# Designing a minibinder for the toxin CcdB

A methionine, with its flexible, sulfur-bearing side chain, sits on a strand in the site studied here on toxin CcdB from Sulfitobacter. A 65-residue minibinder meets this site with its first helix. All structures and changes in binding described here are computed, not measured.

Target sequence: MSKFDLHPTRNATGYLLDLQTDLLAVQRTRMMAPVMSVSDVPQRTTGLHPLIDVDGAPYVVVTHLMAAVPQSVLLPPVANLSAQADEFTRALDLLFQGY

Starting binder: SPPERASTMAAIYLLNGQTRLFAEYRAFDKAEEKLREAKDAAGRIDGSMDGDVRRVENIVREAKQ

Predicted structure:
């Protein structure tokens, strides 16, 4: 379980993106953002809602609608998105710091 | 089964997020669709997620006001 792991769901369209630091791995939950197909998102807020690519299709990370998700319910990740870490960090900074 | 229960719970967390986003943009038809999916999924398990779904239902109701 690592920061920026992308977790699939079996019974719904989309993913959960892990935004929690690995320094807090002992916690039973991970702070996860919903990840939705761009076609399902009415409007995006620049900076707050990063775009990612999953198998050639665009998805939106809905950073401000995070939830604490029990680790025990997560399926194995299909990717780790650390290559885009700066975009996710900026989104979190916007959400919590305003910059 | 335990694996199916866990998989269903994870899907409810995603569906609840989708519901909240649609409600923020006042796309209430889509929000209600995702809420129904979340309720159906919650009904397939032991009631442990019923409270989480009800909270999102209340969020949608308040957004419509």
């Amino acid at each position: 379980m690592s920061k920026f792991d992308l977790h699939p769901t079996r019974n719904a369209t989309g993913y959960l993106l892990d935004l929690q630091t690995d320094l807090l791995a002992v916690q039973r939950t991970r702070m996860m953002a919903p990840v939705m197909s761009v076609s399902d998102v009415p409007q995006r807020t620049t900076g707050l809602h990063p775009l990612i690519d999953v198998d050639g299709a665009p998805y939106v990370v809905v950073t401000h609608l995070m939830a604490a998700v029990p680790q025990s319910v997560l399926l194995p990740p299909v990717a780790n998105l650390s290559a885009q870490a700066d975009e996710f960090t900026r989104a979190l900074d916007l959400l919590f710091q305003g910059y | 089964s335990p694996p199916e229960r866990a998989s269903t719970m994870a899907a409810i967390y995603l569906l609840n997020g989708q519901t909240r986003l649609f409600a923020e943009y006042r796309a209430f038809d889509k929000a209600e669709e995702k809420l129904r999916e979340a309720k159906d999924a919650a009904g397939r398990i032991d009631g442990s997620m019923d409270g989480d779904v009800r909270r999102v239902e209340n969020i949608v109701r308040e957004a419509k006001q």

That methionine is the target's M36. Each round makes one or more swaps in the running best, initially the starting binder. Swapped residues lie in the first helix unless noted.

## Round 1

True or false: A11L+E24A+Y25H would boost the binder's predicted affinity for the target.

Result: False; predicted affinity drops sharply. Binder position 11 shifts from target N11 to T9 and R10. Alanine at 24 gives up the hydrogen bond to target H64, and histidine at 25 keeps target P42 but loses Q43. Binder Q18 also loses its hydrogen bond to target T13. No single swap can be blamed.

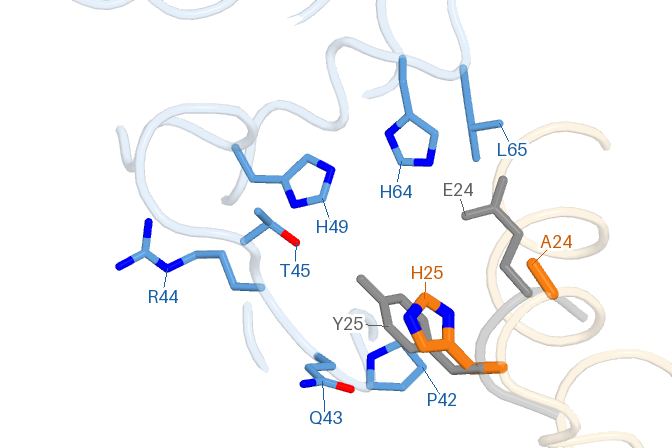
Y25H and E24A near target P42, Q43 and H64, with old side chains gray, new ones orange and target residues blue. These views use one predicted model apiece and draw its polar contacts as dashes; the text follows the consensus of the predictions, so the two can differ.

## Round 2

Weaker or stronger in the predictions: the binder with L14K?

Result: Much weaker. Binder L14 nestles among target T9, A12, G14 and P34, whereas the lysine variant cannot be placed reliably. Burying a charge in this uncharged patch is probably costly.

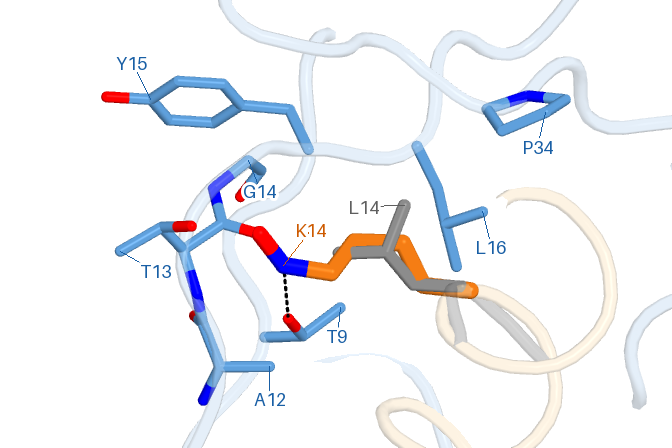
L14K beside target T9, G14 and P34.

## Round 3

In the computational model, does Y13F+L15Y+E24R tighten or loosen the complex?

Result: It loosens the complex greatly. Beforehand, binder Y13 meets target V69 and P70, binder L15 meets target A12, and binder E24 bonds to target H64. The variant has no dependable modelled position, so new contacts cannot explain the loss.

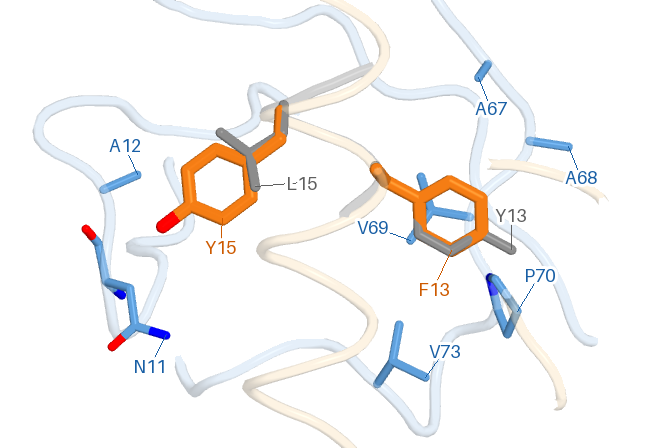
Y13F and L15Y near target A12, V69 and P70.

## Round 4

Would the A6R variant be expected to bind less well than the running best?

Result: No, comparable binding is predicted. Arginine keeps alanine's contact with target V73 and adds a hydrogen bond to the backbone of target S72, while binder E24 sits less snugly against target H64. The extra bond brings no net gain, and alanine stays.

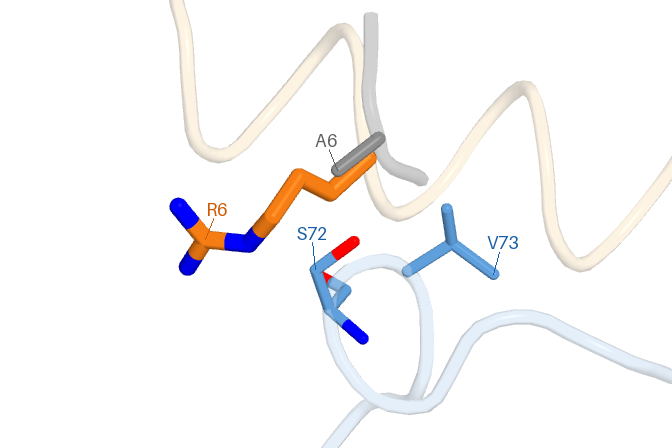
A6R beside target S72 and V73.

## Round 5

True or false: E24T would raise the binder's computed affinity.

Result: False; computed affinity falls steeply. Glutamate lies against target H64 and hydrogen-bonds to it, while threonine makes no lasting contact. The shorter, neutral side chain probably cannot reach the histidine.

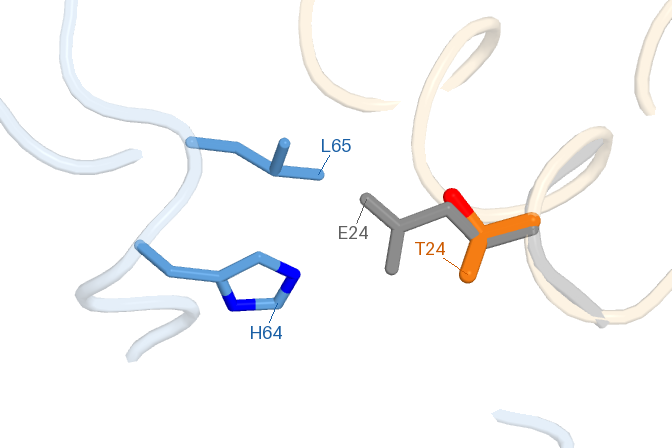
E24T near target H64 and L65.

## Round 6

Is the binder with Y13I predicted to be weaker or stronger?

Result: Weaker. Tyrosine spans target V69 and P70, but isoleucine reaches only V69. Aromatic rings often stack well on proline, and losing that contact may account for the decline.

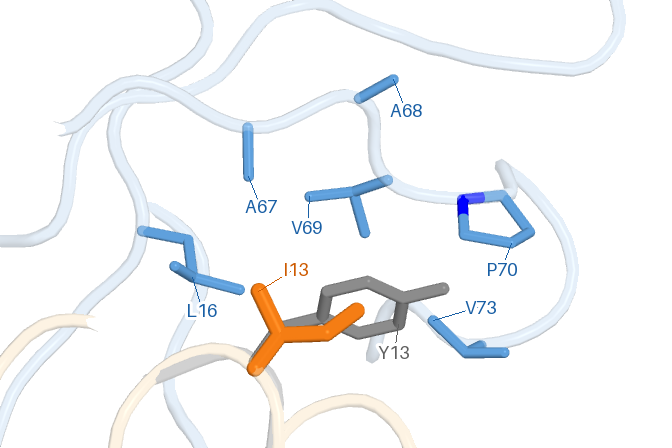
Y13I beside target V69 and P70.

## Round 7

Does A11H+L14Y+F22L tighten or loosen the modelled complex?

Result: Neither; it holds about as well, and the swaps are not kept. Tyrosine at 14 loses target A12 but gains M36 and a hydrogen bond to the T13 backbone, a bond that binder Q18 loses. Histidine at 11 only grazes the target, and leucine at 22 keeps target P42 but drops M36 and D40. Gains and losses may cancel.

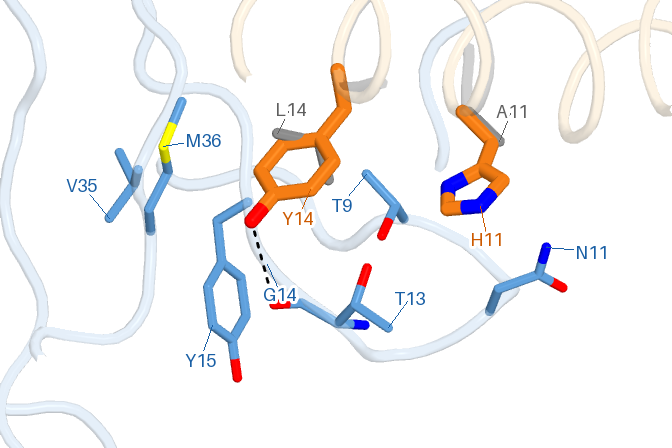
L14Y and A11H among target T9, N11, T13 and M36.

## Round 8

Is the Y25H variant predicted to bind less well than the running best?

Result: No; better binding is expected, and this becomes the running best. Histidine retains target P42 but gives up tyrosine's contacts with target Q43, and binder E24 fits less closely against target H64. These contacts do not explain the gain. The loss in round 1 now seems to stem from the other swaps or their combination.

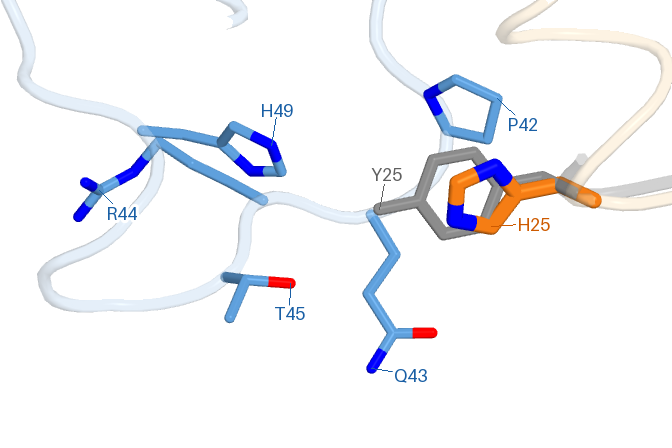
Y25H near target P42 and Q43.

## Round 9

True or false: Q18K would boost predicted affinity for the target.

Result: True, predicted affinity goes up, and the swap is kept. Like glutamine, lysine touches target M36 and hydrogen-bonds to the T13 backbone. Its positive tip also forms a salt bridge with target D40, the likely source of the gain.

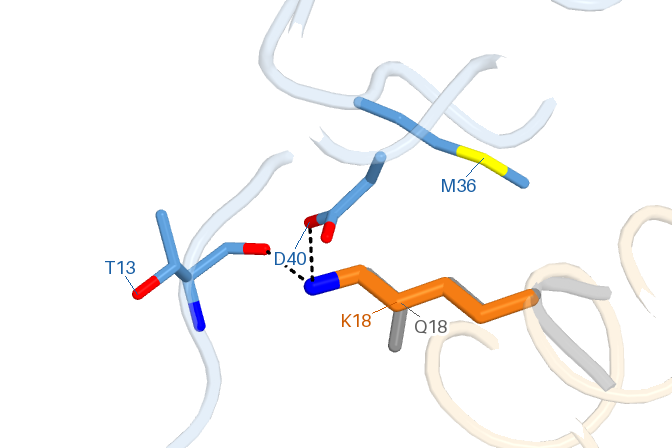
Q18K among target T13, M36 and D40.

## Round 10

Weaker or stronger, as modelled: the binder with A10L+G17A+F22Y?

Result: Stronger, and all three swaps carry forward. Leucine at 10 keeps target V73, and alanine at 17 settles against target P34, which glycine only brushes. Tyrosine at 22 retains target P42 and hydrogen-bonds to the D40 backbone. Elsewhere, binder Y13 gains target A67, while binder S7 and L14 lose target L75 and A12, respectively. Fuller packing and the new bond may both help, but neither is tested alone.

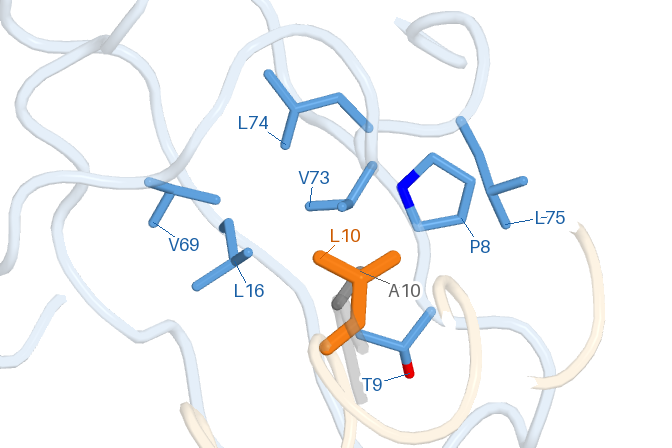
A10L among target T9, V73, L74 and L75.

## Round 11

In the computational model, does L14F tighten or loosen the complex?

Result: It loosens the complex considerably. Phenylalanine keeps target T9, G14 and P34 and adds Y15 and L16. However, binder Y13 loses target A67, and binder K18 loses its bond to target T13. The ring may displace its neighbours, though size alone is an incomplete explanation, since tyrosine is tolerated here alongside other swaps in round 7.

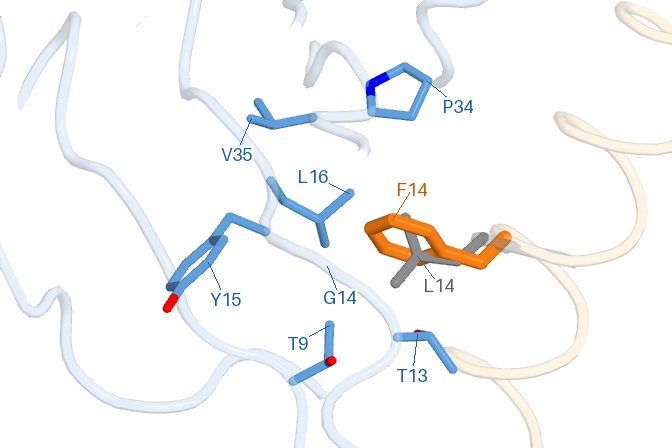
L14F among target G14, Y15, L16 and P34.

## Round 12

Would the R20Y variant be expected to bind less well than the running best?

Result: Yes, much weaker binding is predicted. Arginine and tyrosine both rest against target L65, so the contacts leave this loss unexplained.

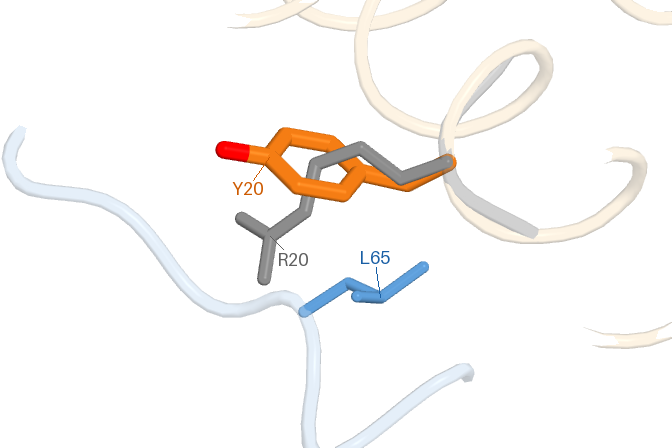
R20Y beside target L65.

## Round 13

True or false: A6G+Y13A+L21N would improve computed affinity.

Result: False; computed affinity plunges, and the model finds no trustworthy placement. The swaps strip nonpolar surface from binder position 6, facing target V73, position 13, facing target A67, V69 and P70, and position 21, facing the patch around target M36. Any of these losses could contribute.

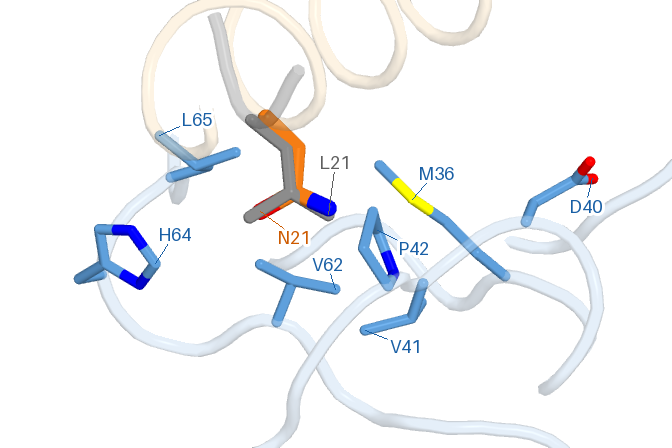
L21N among target M36, V41, P42 and L65.

## Round 14

Weaker or stronger in the predictions: the binder with L21K?

Result: Far weaker. Leucine fits among target M36, V41, P42 and L65. Lysine instead meets target V62 and L65 and hydrogen-bonds to the Q43 backbone, while binder Y22 loses its bond to target D40. The new polar contact appears to be poor compensation for leaving a hydrophobic pocket.

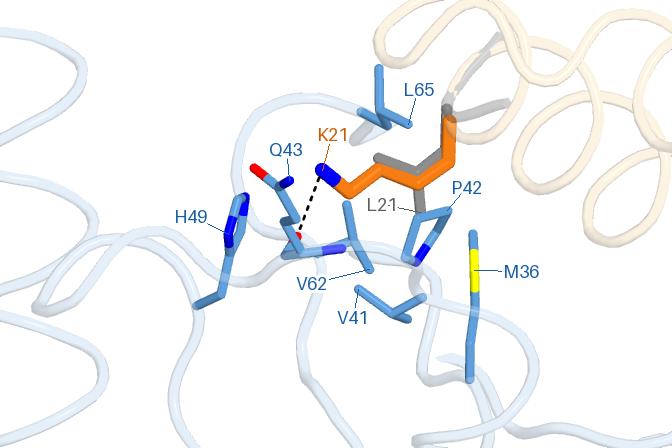
L21K among target M36, Q43, V62 and L65.

## Round 15

Does P3E+A11M+E24D tighten or loosen the modelled complex?

Result: It loosens the complex. Binder position 3 loses a glancing contact with target R10, and position 11 has no lasting partner before or after. Aspartate at 24 keeps glutamate's charge but loses the hydrogen bond to target H64. This fits a need for reach, although the swap is not isolated.

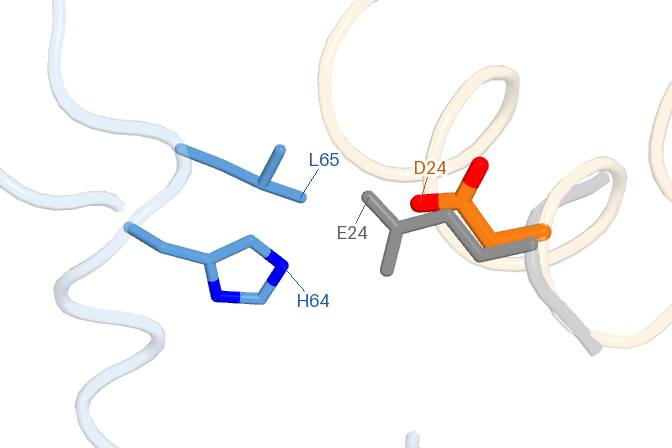
E24D near target H64 and L65.

## Round 16

Is the R20I variant predicted to bind less well than the running best?

Result: No, similar binding is expected, and arginine stays. Isoleucine preserves the contact with target L65, which binder A17 now also touches, while binder K18 loses its bond to target T13. A positive charge seems dispensable at position 20.

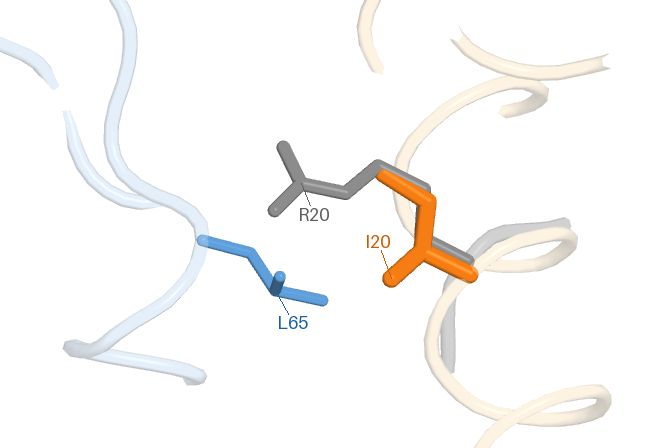
R20I beside target L65.

## Round 17

True or false: E4G+L21D+E24Y would boost predicted affinity.

Result: False; predicted affinity is far lower, and the variant's placement is uncertain. Binder E4 has no regular partner to lose, but L21 occupies the pocket by target M36, and binder E24 bonds to target H64. A charge in that pocket and the loss of that bond are plausible causes, and glycine may also destabilize the helix.

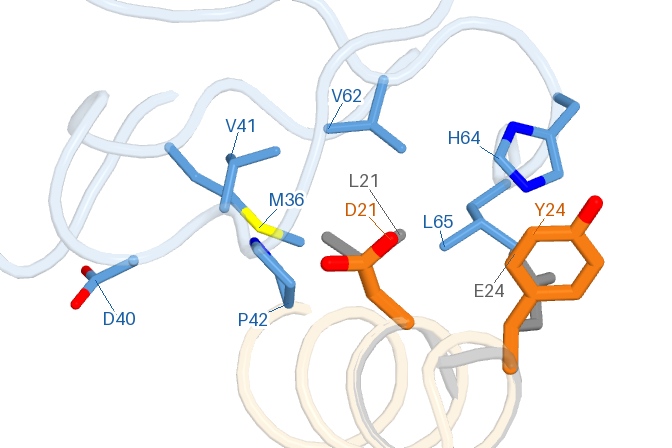
L21D and E24Y, laid onto the earlier design's pose, near target M36, V41, H64 and L65.

## Round 18

Is the binder with S1G+S7D+L14I predicted to be weaker or stronger?

Result: Stronger, making this the running best. Binder position 1, in a loop, has no lasting target contact either way. Aspartate at 7 forms a salt bridge with target R10, which serine only skims. Isoleucine at 14 keeps target G14 and P34 and trades T9 for L16. The charge pair, the altered nonpolar fit or both may be responsible.

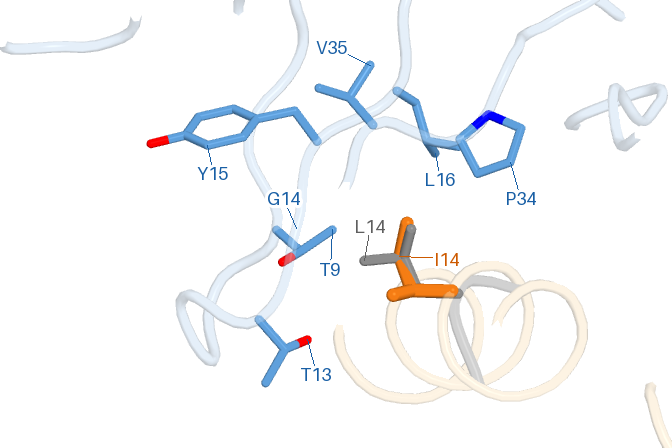
L14I among target T9, G14, L16 and P34.

## Round 19

In the computational model, does R20W+Y22S+H25Q tighten or loosen the complex?

Result: It loosens the complex greatly. Tryptophan at 20 keeps target L65, while serine at 22 loses target D40 and P42. Glutamine at 25 adds a hydrogen bond to the target's Q43 backbone, and binder K30 gains a salt bridge with target D40. Yet binder L21 loses target M36 and P42, and binder Y13 loses target A67. The lost packing probably outweighs the new polar contacts.

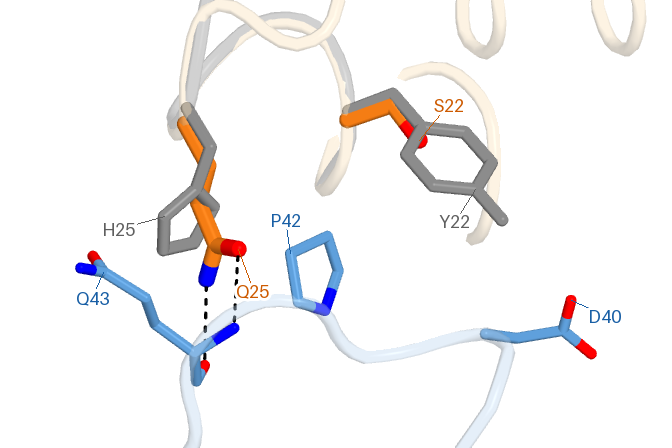
H25Q and Y22S near target D40, P42 and Q43.

## Which design comes out best?

The design from round 18 is the overall best, predicted to bind far better than the start through a confidently modelled interface. It carries S1G+S7D+A10L+L14I+G17A+Q18K+F22Y+Y25H.

Final binder: GPPERADTMLAIYILNAKTRLYAEHRAFDKAEEKLREAKDAAGRIDGSMDGDVRRVENIVREAKQ

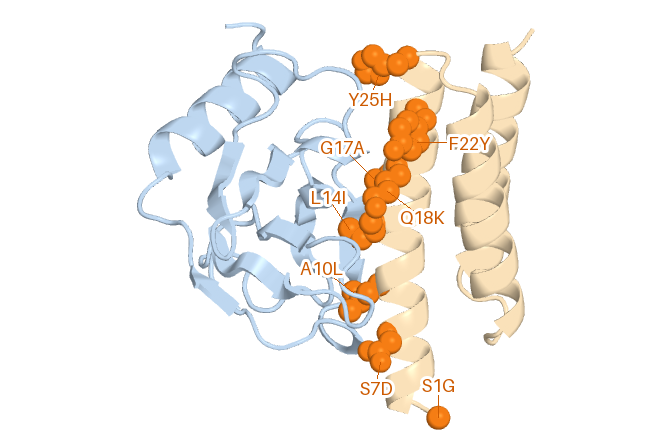
The whole final complex, with the target pale blue, the binder pale orange and side chains that differ from the start as orange spheres.

## What does this target want from a binder?

The predictions favor a helix with a largely nonpolar face. Binder L21 fills the pocket formed by target M36, V41, P42, V62 and L65, and binder Y13 spreads its ring over target A67, V69 and P70. Isoleucine or leucine at binder position 14 and alanine at 17 cover target P34, while binder L10 lies against target V73, L74 and L75.

Around that face, the predictions favor polar side chains long enough to reach their partners: lysine at binder position 18 for target D40, and glutamate at 24 for target H64. Histidine is preferred to tyrosine at 25, beside target P42, for reasons the contacts do not reveal. Binder D7 pairs with target R10, and binder Y22 with the target's D40 backbone, though these swaps, like A10L, L14I and G17A, are supported only as parts of groups.

The predictions argue against charges at binder positions 14 and 21, shorter side chains at 24, and removing the ring at 13. Phenylalanine at 14 and tyrosine at 20 also fare badly. Above all, they favor keeping the nonpolar face seated over adding polar contacts at its expense.